The target is DNA topoisomerase IV from Flavobacterium.

Target sequence: MNYEITKNNKQLKKYFYFLTTVTLVSCYNQERSCKDFKTGKFTSETTVEGKKFTSAFERNDSIQIENYNAVIDTFSIRWINDCEYILENVKPKNRNEKKAVHVKILNTKDLKYNFEYSFVGDAKKQFGSVTKQE

Starting antibody Fv, numbered sequentially along each chain: VH: EVQLEESGPELVRPGTSVKISCKASGYTFTRYAIGWVKQRPGHGFEWIGDIVPILDLATNNEKFRGKAILTADTSSSTAYMQLSSLTSEDSAVYFCARFSNDAPALVYWGQGTSVTVSS VL: DIVLTQAAFSNPVTLGASASISCRSSKSVDDDDPYNSLYWYLQKPGQSPQLLIYQISNRASGAPDRFSGSGSGTDFTLRISRVEAEDVGVYYCAQRSPQSWTFGGGTKLEIK

Here is the predicted structure of the unmutated complex.
């Protein structure tokens, strides 16, 4: 009788831990809210080789106008899916600016998303964050 | 032809404010940033900050935070700089200049506005 | 913060001779970054500054072809071949960095 009760308590602890783990996994898999970032005014921060770069931009369904250090560039924007988009400089000034930029939103929280980007044809990935302005 | 026309000379008292205008013509005003630069004998040029009209975004040199307020009026194609709490250290020539996206640099300069702060 | 050092005066030059103006930066210029680079401006007497050289060695539109820029790291030179009377003025180097501009103290070109 005591052996059966003790055995059952060990099984109940296993089920409780399993249920807790499943619940945590479900919360961790919250949907990215990428659609909230399709349009509006934003700031971004990227880090390249230990240095931080900040910019501000405004985005609509086809264009992103970006300021970096008082230089204004216009990009066409095309969404591949809800969370990935391509930027192309509308008036590139050199060969590097002709390269399209592929951006993948990795996660979203409130008014912020974290992203990776790469130049199309280049395997090197860079990372940054975007904050939507209210 | 890109042109920036600044407002005329200012003679002002300490502790007051002054607002300098920079009227732009010959280009699409909202598509380029305007920078502001201070020149005093013996101190060379000091960058004050930039205004990006299309984004309504001002960025100031930290030394001028609280001293200079940068604004733009897209309907009149005019940038403004307001200097507050004036002292003799603010006596200078103030330039507005438009950025070139190609350089990138300050390329088209206004004629300068002389501000004299005297008691 | 970046400090750009220039001599206040050039050696006086004869019309038609060459002149060189030096600029030393306290922070290295990044050749690959157009937003961390070095520029040269001329301010003629009674005038606003004009851009002569951008990104170390590129001649600005409207700058005469007798102006050239060179240098790397922390040491930069503006060279003027065949100096003309209208070249009189103060030459400033300027360094762009993220969200900032720094100007040198200027070098006055004198013709003798």
């Amino acid at each position: 009788m005591n052996y059966e009760i003790t055995k059952n308590n060990k099984q109940l602890k296993k089920y409780f831990y399993f249920l807790t783990t499943v619940t945590l996994v479900s919360c961790y898999n919250q949907e990215r809210s990428c659609k909230d970032f399709k349009t509006g005014k934003f700031t971004s921060e990227t880090t390249v080789e230990g240095k931080k770069f900040t910019s501000a931009f405004e985005r609509n369904d086809s264009i992103q106008i970006e300021n970096y250090n008082a230089v204004i560039d216009t990009f066409s924007i095309r969404w591949i899916n809800d969370c990935e988009y391509i930027l192309e400089n509308v008036k590139p000034k050199n060969r590097n600016e002709k390269k399209a930029v592929h951006v993948k939103i990795l996660n979203t929280k409130d008014l912020k998303y974290n992203f990776e980007y790469s130049f199309v044809g280049d395997a090197k990935k860079q990372f940054g964050s975007v904050t939507k302005q209210e | 032809e890109v042109q920036l026309e600044e407002s005329g000379p200012e003679l002002v008292r300490p502790g007051t404010s002054v607002k300098i205008s920079c009227k732009a013509s010959g280009y699409t005003f909202t598509r380029y940033a305007i920078g502001w630069v201070k020149q005093r004998p013996g101190h060379g040029f000091e960058w004050i900050g930039d205004i990006v009209p299309i984004l309504d975004l001002a960025t100031n040199n930290e030394k001028f935070r609280g001293k200079a307020i940068l604004t733009a009026d897209t309907s009149s194609s005019t940038a403004y700089m307001q200097l507050s709490s004036l002292t003799s250290e603010d006596s200078a020539v103030y330039f507005c200049a438009r950025f070139s996206n190609d350089a990138p640099a300050l390329v088209y300069w206004g004629q300068g506005t002389s501000v004299t702060v005297s008691s | 913060d970046i400090v750009l050092t220039q001599a206040a005066f050039s050696n006086p030059v004869t019309l038609g001779a060459s002149a060189s103006i030096s600029c030393r930066s306290s922070k290295s210029v990044d050749d690959d970054d157009p937003y961390n680079s070095l520029y040269w401006y001329l301010q003629k007497p009674g005038q606003s500054p004009q851009l002569l050289i951008y990104q170390i060695s590129n001649r600005a539109s409207g700058a005469p072809d007798r102006f050239s820029g060179s240098g790397s790291g922390t040491d930069f030179t503006l060279r003027i071949s065949r100096v003309e009377a209208e070249d009189v003025g103060v030459y400033y180097c300027a360094q762009r960095s993220p969200q900032s501009w720094t100007f040198g103290g200027g070098t006055k070109l004198e013709i003798k």

All structures and binding effects described here, however plausible, are computed predictions and not measurements.

The first variant combines VH D50H, L55A and F99L. VH D50 and F99 rest against target A70, while VH L55 lies across target A56, F57, E58 and N67. With these changes, the binder is predicted to grip the target less well, so the starting design remains the baseline. No reliable pose emerges. Shortening the well-connected leucine may cost packing, but the three effects cannot be separated.

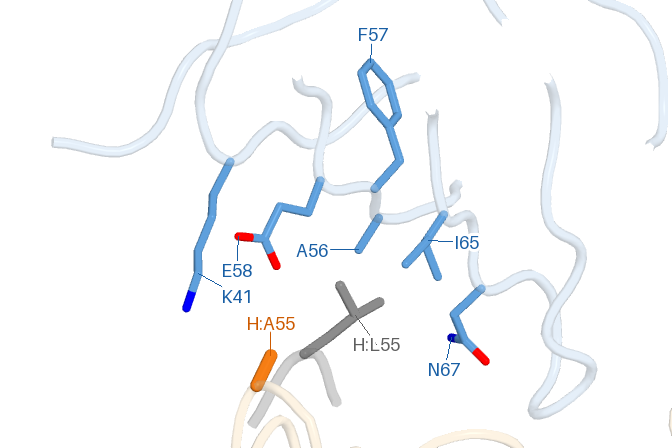
VH L55A is overlaid on the earlier pose near target K41, A56, F57, E58, I65 and N67, with the old side chain gray, the new one orange and target residues blue. Dashes in these pictures mark polar contacts in a single prediction; the discussion ignores those that don't recur across predictions.

VH L57Y replaces a CDR-H2 leucine that only grazes target A56 and N67. The change is predicted to be favorable for binding and enters the baseline. The tyrosine settles against target A56, suggesting that its broad ring covers this small strand residue better than leucine does.

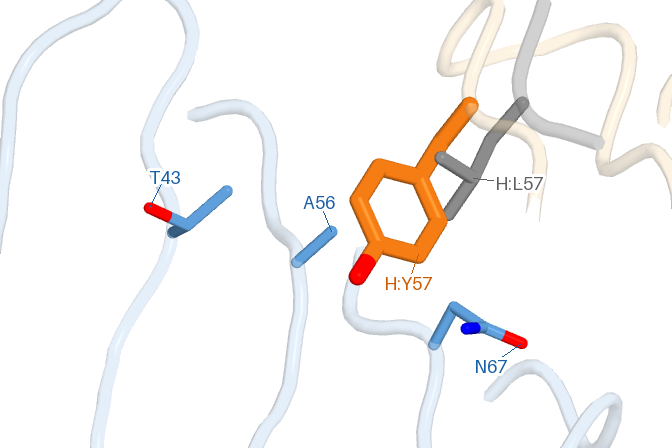
VH L57Y is shown with target T43, A56 and N67.

VH Y57E exchanges that ring on target A56 for an acidic side chain. This weakens modelled binding, and tyrosine stays. Glutamate merely brushes target A56 and N67, probably because a flexible, charged group is a poor partner for alanine's methyl.

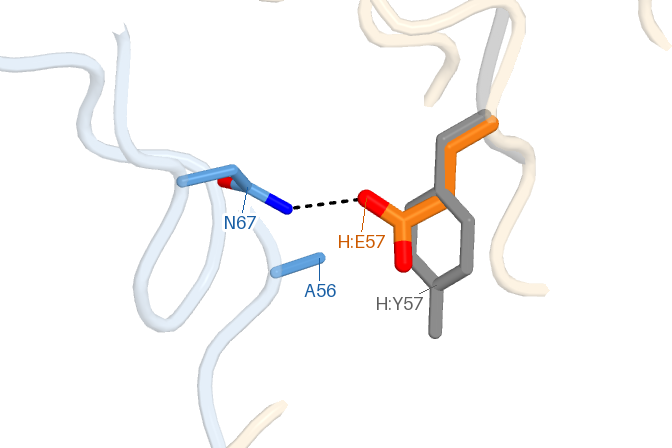
VH Y57E is shown near target A56 and N67, with the old binder overlaid on the new pose.

VH F99R alters the CDR-H3 phenylalanine that meets target A70. With arginine introduced, predicted affinity falls, and the change is dropped. Arginine still reaches A70, and VH N101 gains contact with target I72, so lost contacts do not explain the result. Placing a charge against a nonpolar side chain may be costly.

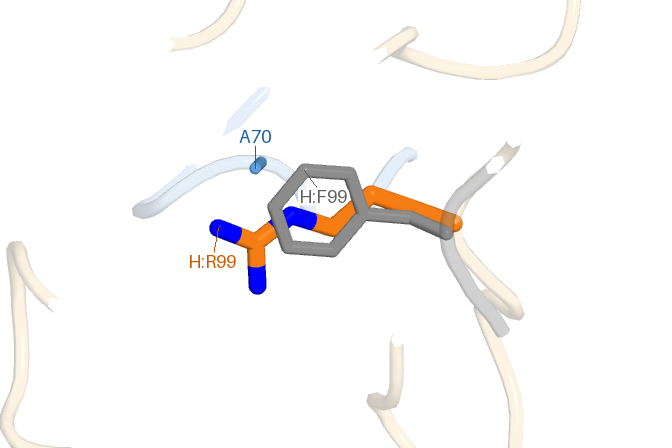
VH F99R is shown with target A70.

The next variant carries VH A103I, VH P104A and VL W101L. Of the old residues, only the proline has a steady target partner, V71. With these changes, the binder is expected to grip the target better, and all three join the baseline. VH A104 only skims V71, the other two make no lasting contact, and VH N101 shifts its packing from target V71 to I72. CDR-H3 may sit more favorably, though no single change can be credited.

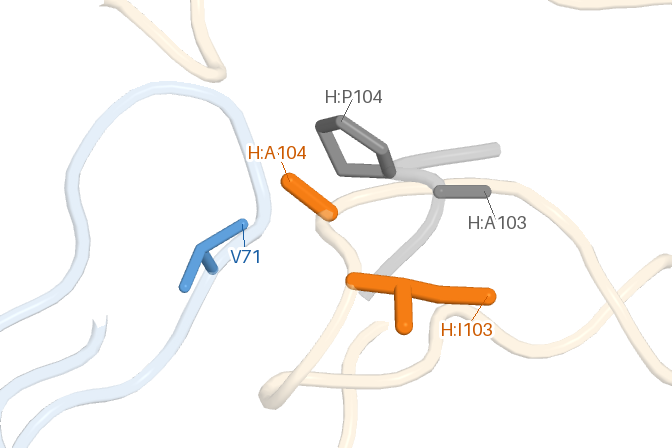
VH P104A and A103I are shown with target V71.

VH Y57R is paired with VL R96L. In the baseline, the tyrosine covers target A56 and hydrogen-bonds to T54, while the arginine lies against target N69 and bonds to its backbone. The pair is computed to be unfavorable for binding and is discarded. VH R57 keeps the A56 contact but bonds to target N67 instead, and VL L96 touches N69 without the backbone bond. Losing the ring or the original bonds may outweigh new hydrogen bonds from VL Y35 to target D73 and K93.

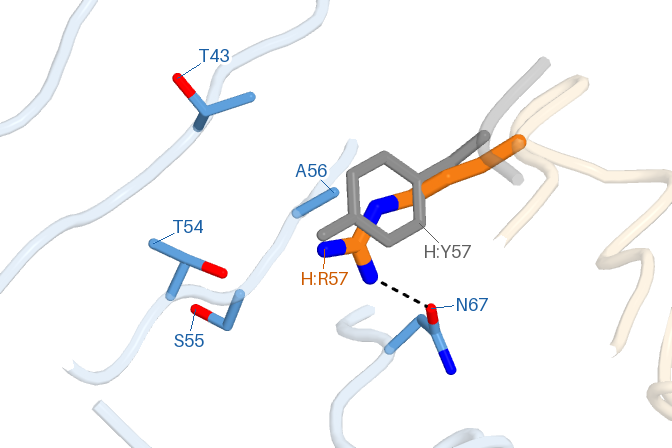
VH Y57R is shown with target T43, T54, S55, A56 and N67.

VL L38P replaces a CDR-L1 leucine with no stable target contact. It has essentially no effect on predicted binding, and the baseline stands. Proline also stays off the target, and an added hydrogen bond from VL R96 to target N69 brings no evident benefit.

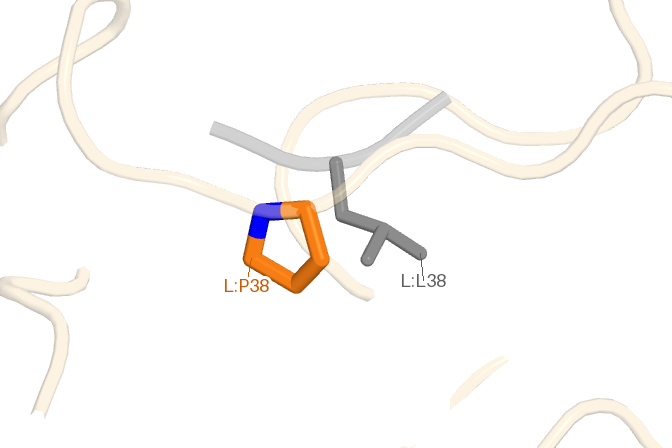
VL L38P is shown with no target residue near enough to draw.

VL L38P returns alongside VH L106M and VL P98D. Neither leucine engages the target, whereas VL P98 leans on target F53. With the three introduced, predicted affinity rises, and this variant becomes the baseline. VH M106 and VL P38 make no steady contact, and VL D98 lightly touches target K51. VL Q99 gains packing against target T54 and N69 and a hydrogen bond to the T54 backbone, while VL R96 loses its bond to the N69 backbone. A repositioned CDR-L3 with an acid near lysine could explain the gain, but the other changes may contribute.

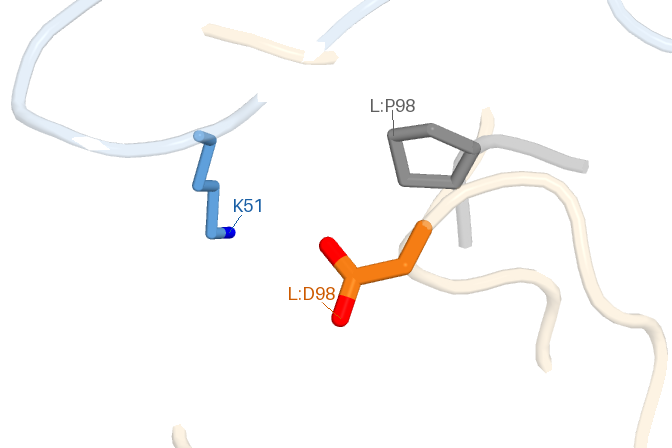
VL P98D is shown near target K51, with the old binder overlaid on the new pose.

VH F99Y is combined with VL R96K and S100P. The phenylalanine contacts target A70, the arginine contacts target N69, and the serine has no regular target partner. This binder is predicted to grip the target about as well as the baseline and is not adopted. VH Y99 stays on A70, and VL K96 adds hydrogen bonds with N69. These may be offset by VL Q99 losing its bonds to target T54 and VH D50 leaving A70.

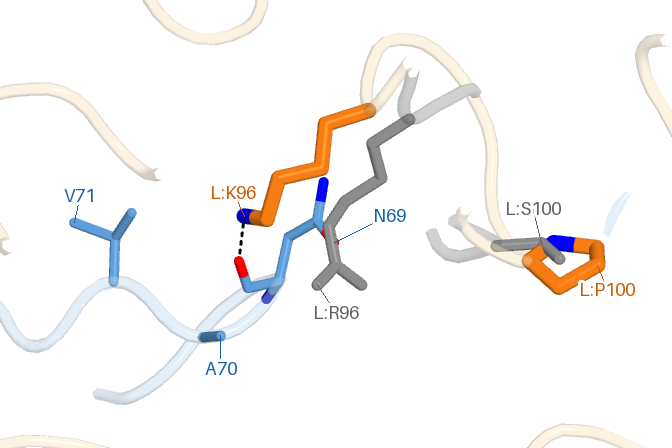
VL R96K and S100P are shown near target N69, A70 and V71, with the old binder overlaid on the new pose.

VH F99Y next accompanies VL D31S, changing the ring on target A70 and a CDR-L1 aspartate without steady target contact. The pair is favorable for modelled binding and is carried forward. Tyrosine meets A70 as before and serine stays clear, so the contacts reveal neither the cause nor which change matters.

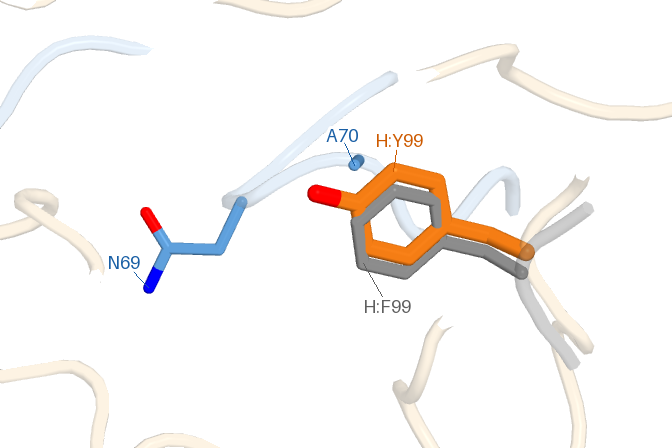
VH F99Y is shown with target N69 and A70.

VH A33V enlarges a CDR-H1 alanine that sits against target A70. It is predicted to weaken binding, so alanine is retained. Valine reaches both A70 and target I72, but VH D50 loses A70 and VL Q99 loses its hydrogen bond to target N69. The branched side chain probably crowds this target loop.

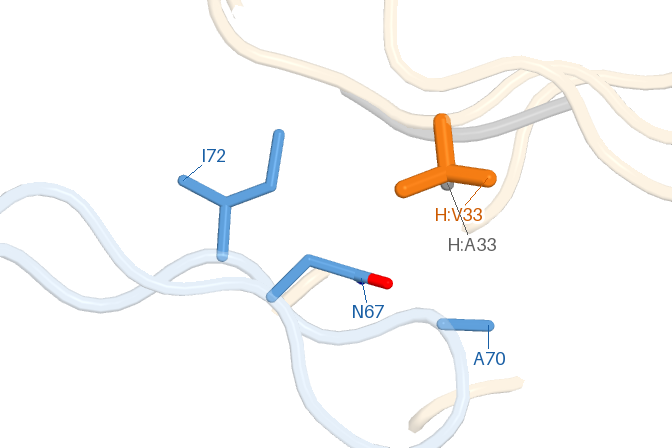
VH A33V is shown with target N67, A70 and I72.

VH Y99N swaps the ring on target A70 for a small amide. With asparagine introduced, computed affinity holds steady, and the baseline keeps tyrosine. The A70 contact persists, suggesting that a ring is not essential. Elsewhere, VL D98 trades its salt bridge with target K51 for contacts with F53 and the T54 backbone, and target N69 gains a bond from VL S97 while losing VL Y35. These shifts may balance out.

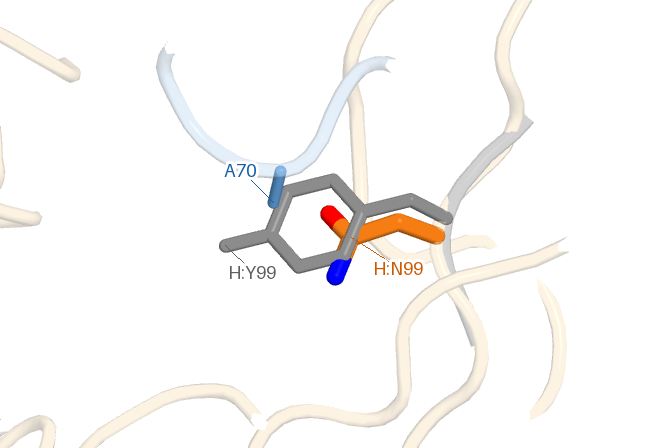
VH Y99N is shown with target A70.

VH I103A, VH A104P and VL D98P restore three starting residues. Beforehand, the isoleucine has no steady target contact, the alanine grazes target V71, and the aspartate forms a salt bridge with target K51. With these reversions, the binder is expected to grip the target worse, and the baseline is unchanged. VH P104 presses on target N69 and V71, VH A103 skims V71, and VL P98 only brushes target K52 and N69. Losing the D98 bridge and VL Q99's hold on N69 may contribute, although VL D30 now pairs with K51.

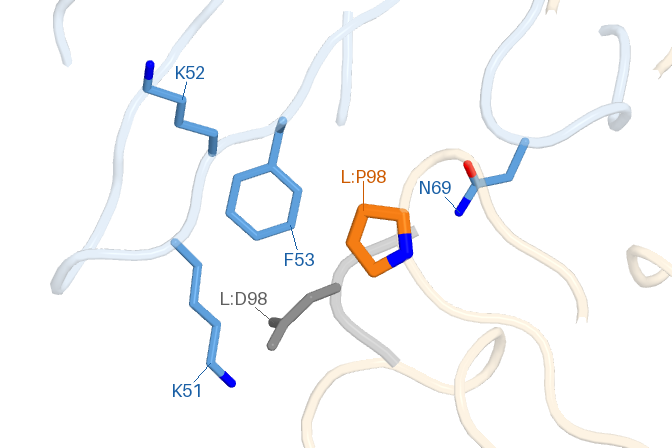
VL D98P is shown with target K51, K52, F53 and N69.

VL Y35F removes the hydroxyl from a ring lying against target Y68, N69 and V71. The change is neutral for predicted binding and is not kept. Phenylalanine preserves these contacts, implying that the ring matters more than the hydroxyl.

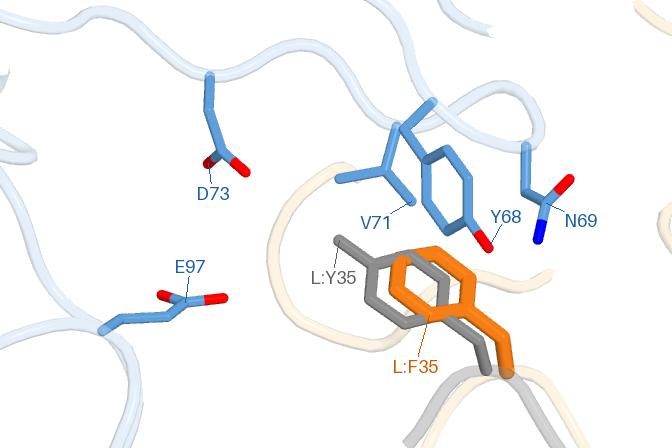
VL Y35F is shown with target Y68, N69, V71, D73 and E97.

The best design carries VH L57Y, F99Y, A103I, P104A and L106M with VL D31S, L38P, P98D and W101L. It is predicted to bind far better than the starting design, and its interface is modelled with confidence.

Final sequence: VH: EVQLEESGPELVRPGTSVKISCKASGYTFTRYAIGWVKQRPGHGFEWIGDIVPILDYATNNEKFRGKAILTADTSSSTAYMQLSSLTSEDSAVYFCARYSNDIAAMVYWGQGTSVTVSS VL: DIVLTQAAFSNPVTLGASASISCRSSKSVDSDDPYNSPYWYLQKPGQSPQLLIYQISNRASGAPDRFSGSGSGTDFTLRISRVEAEDVGVYYCAQRSDQSLTFGGGTKLEIK

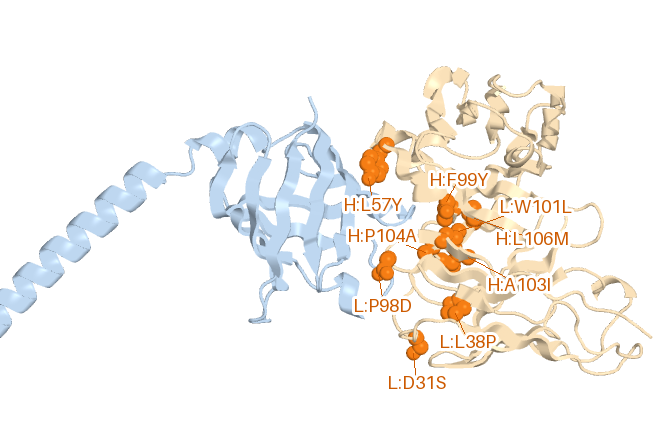
The final complex is shown with the target pale blue, the binder pale orange and side chains that differ from the start as orange spheres.

The predictions favor a binder that closely surrounds the target loop at N69 and A70. Target A70 is met by VH D50, a small residue at VH 33 and an uncharged one at VH 99, where tyrosine and asparagine serve similarly. VL R96, VL Q99 and an aromatic ring at VL 35 hold target N69, while VH N101 bonds to the backbone of target I72. The adjoining strands suit nonpolar VH V52, I54 and L55, with tyrosine at VH 57 over target A56. An acid at VL 98 facing target K51, and hydrogen bonds from VL Q99 to target T54, also appear favorable, though only combined changes support this. The predictions disfavor extra bulk at VH 33, arginine at VH 99 and glutamate at VH 57, and added contacts do not reliably help when existing ones are disturbed.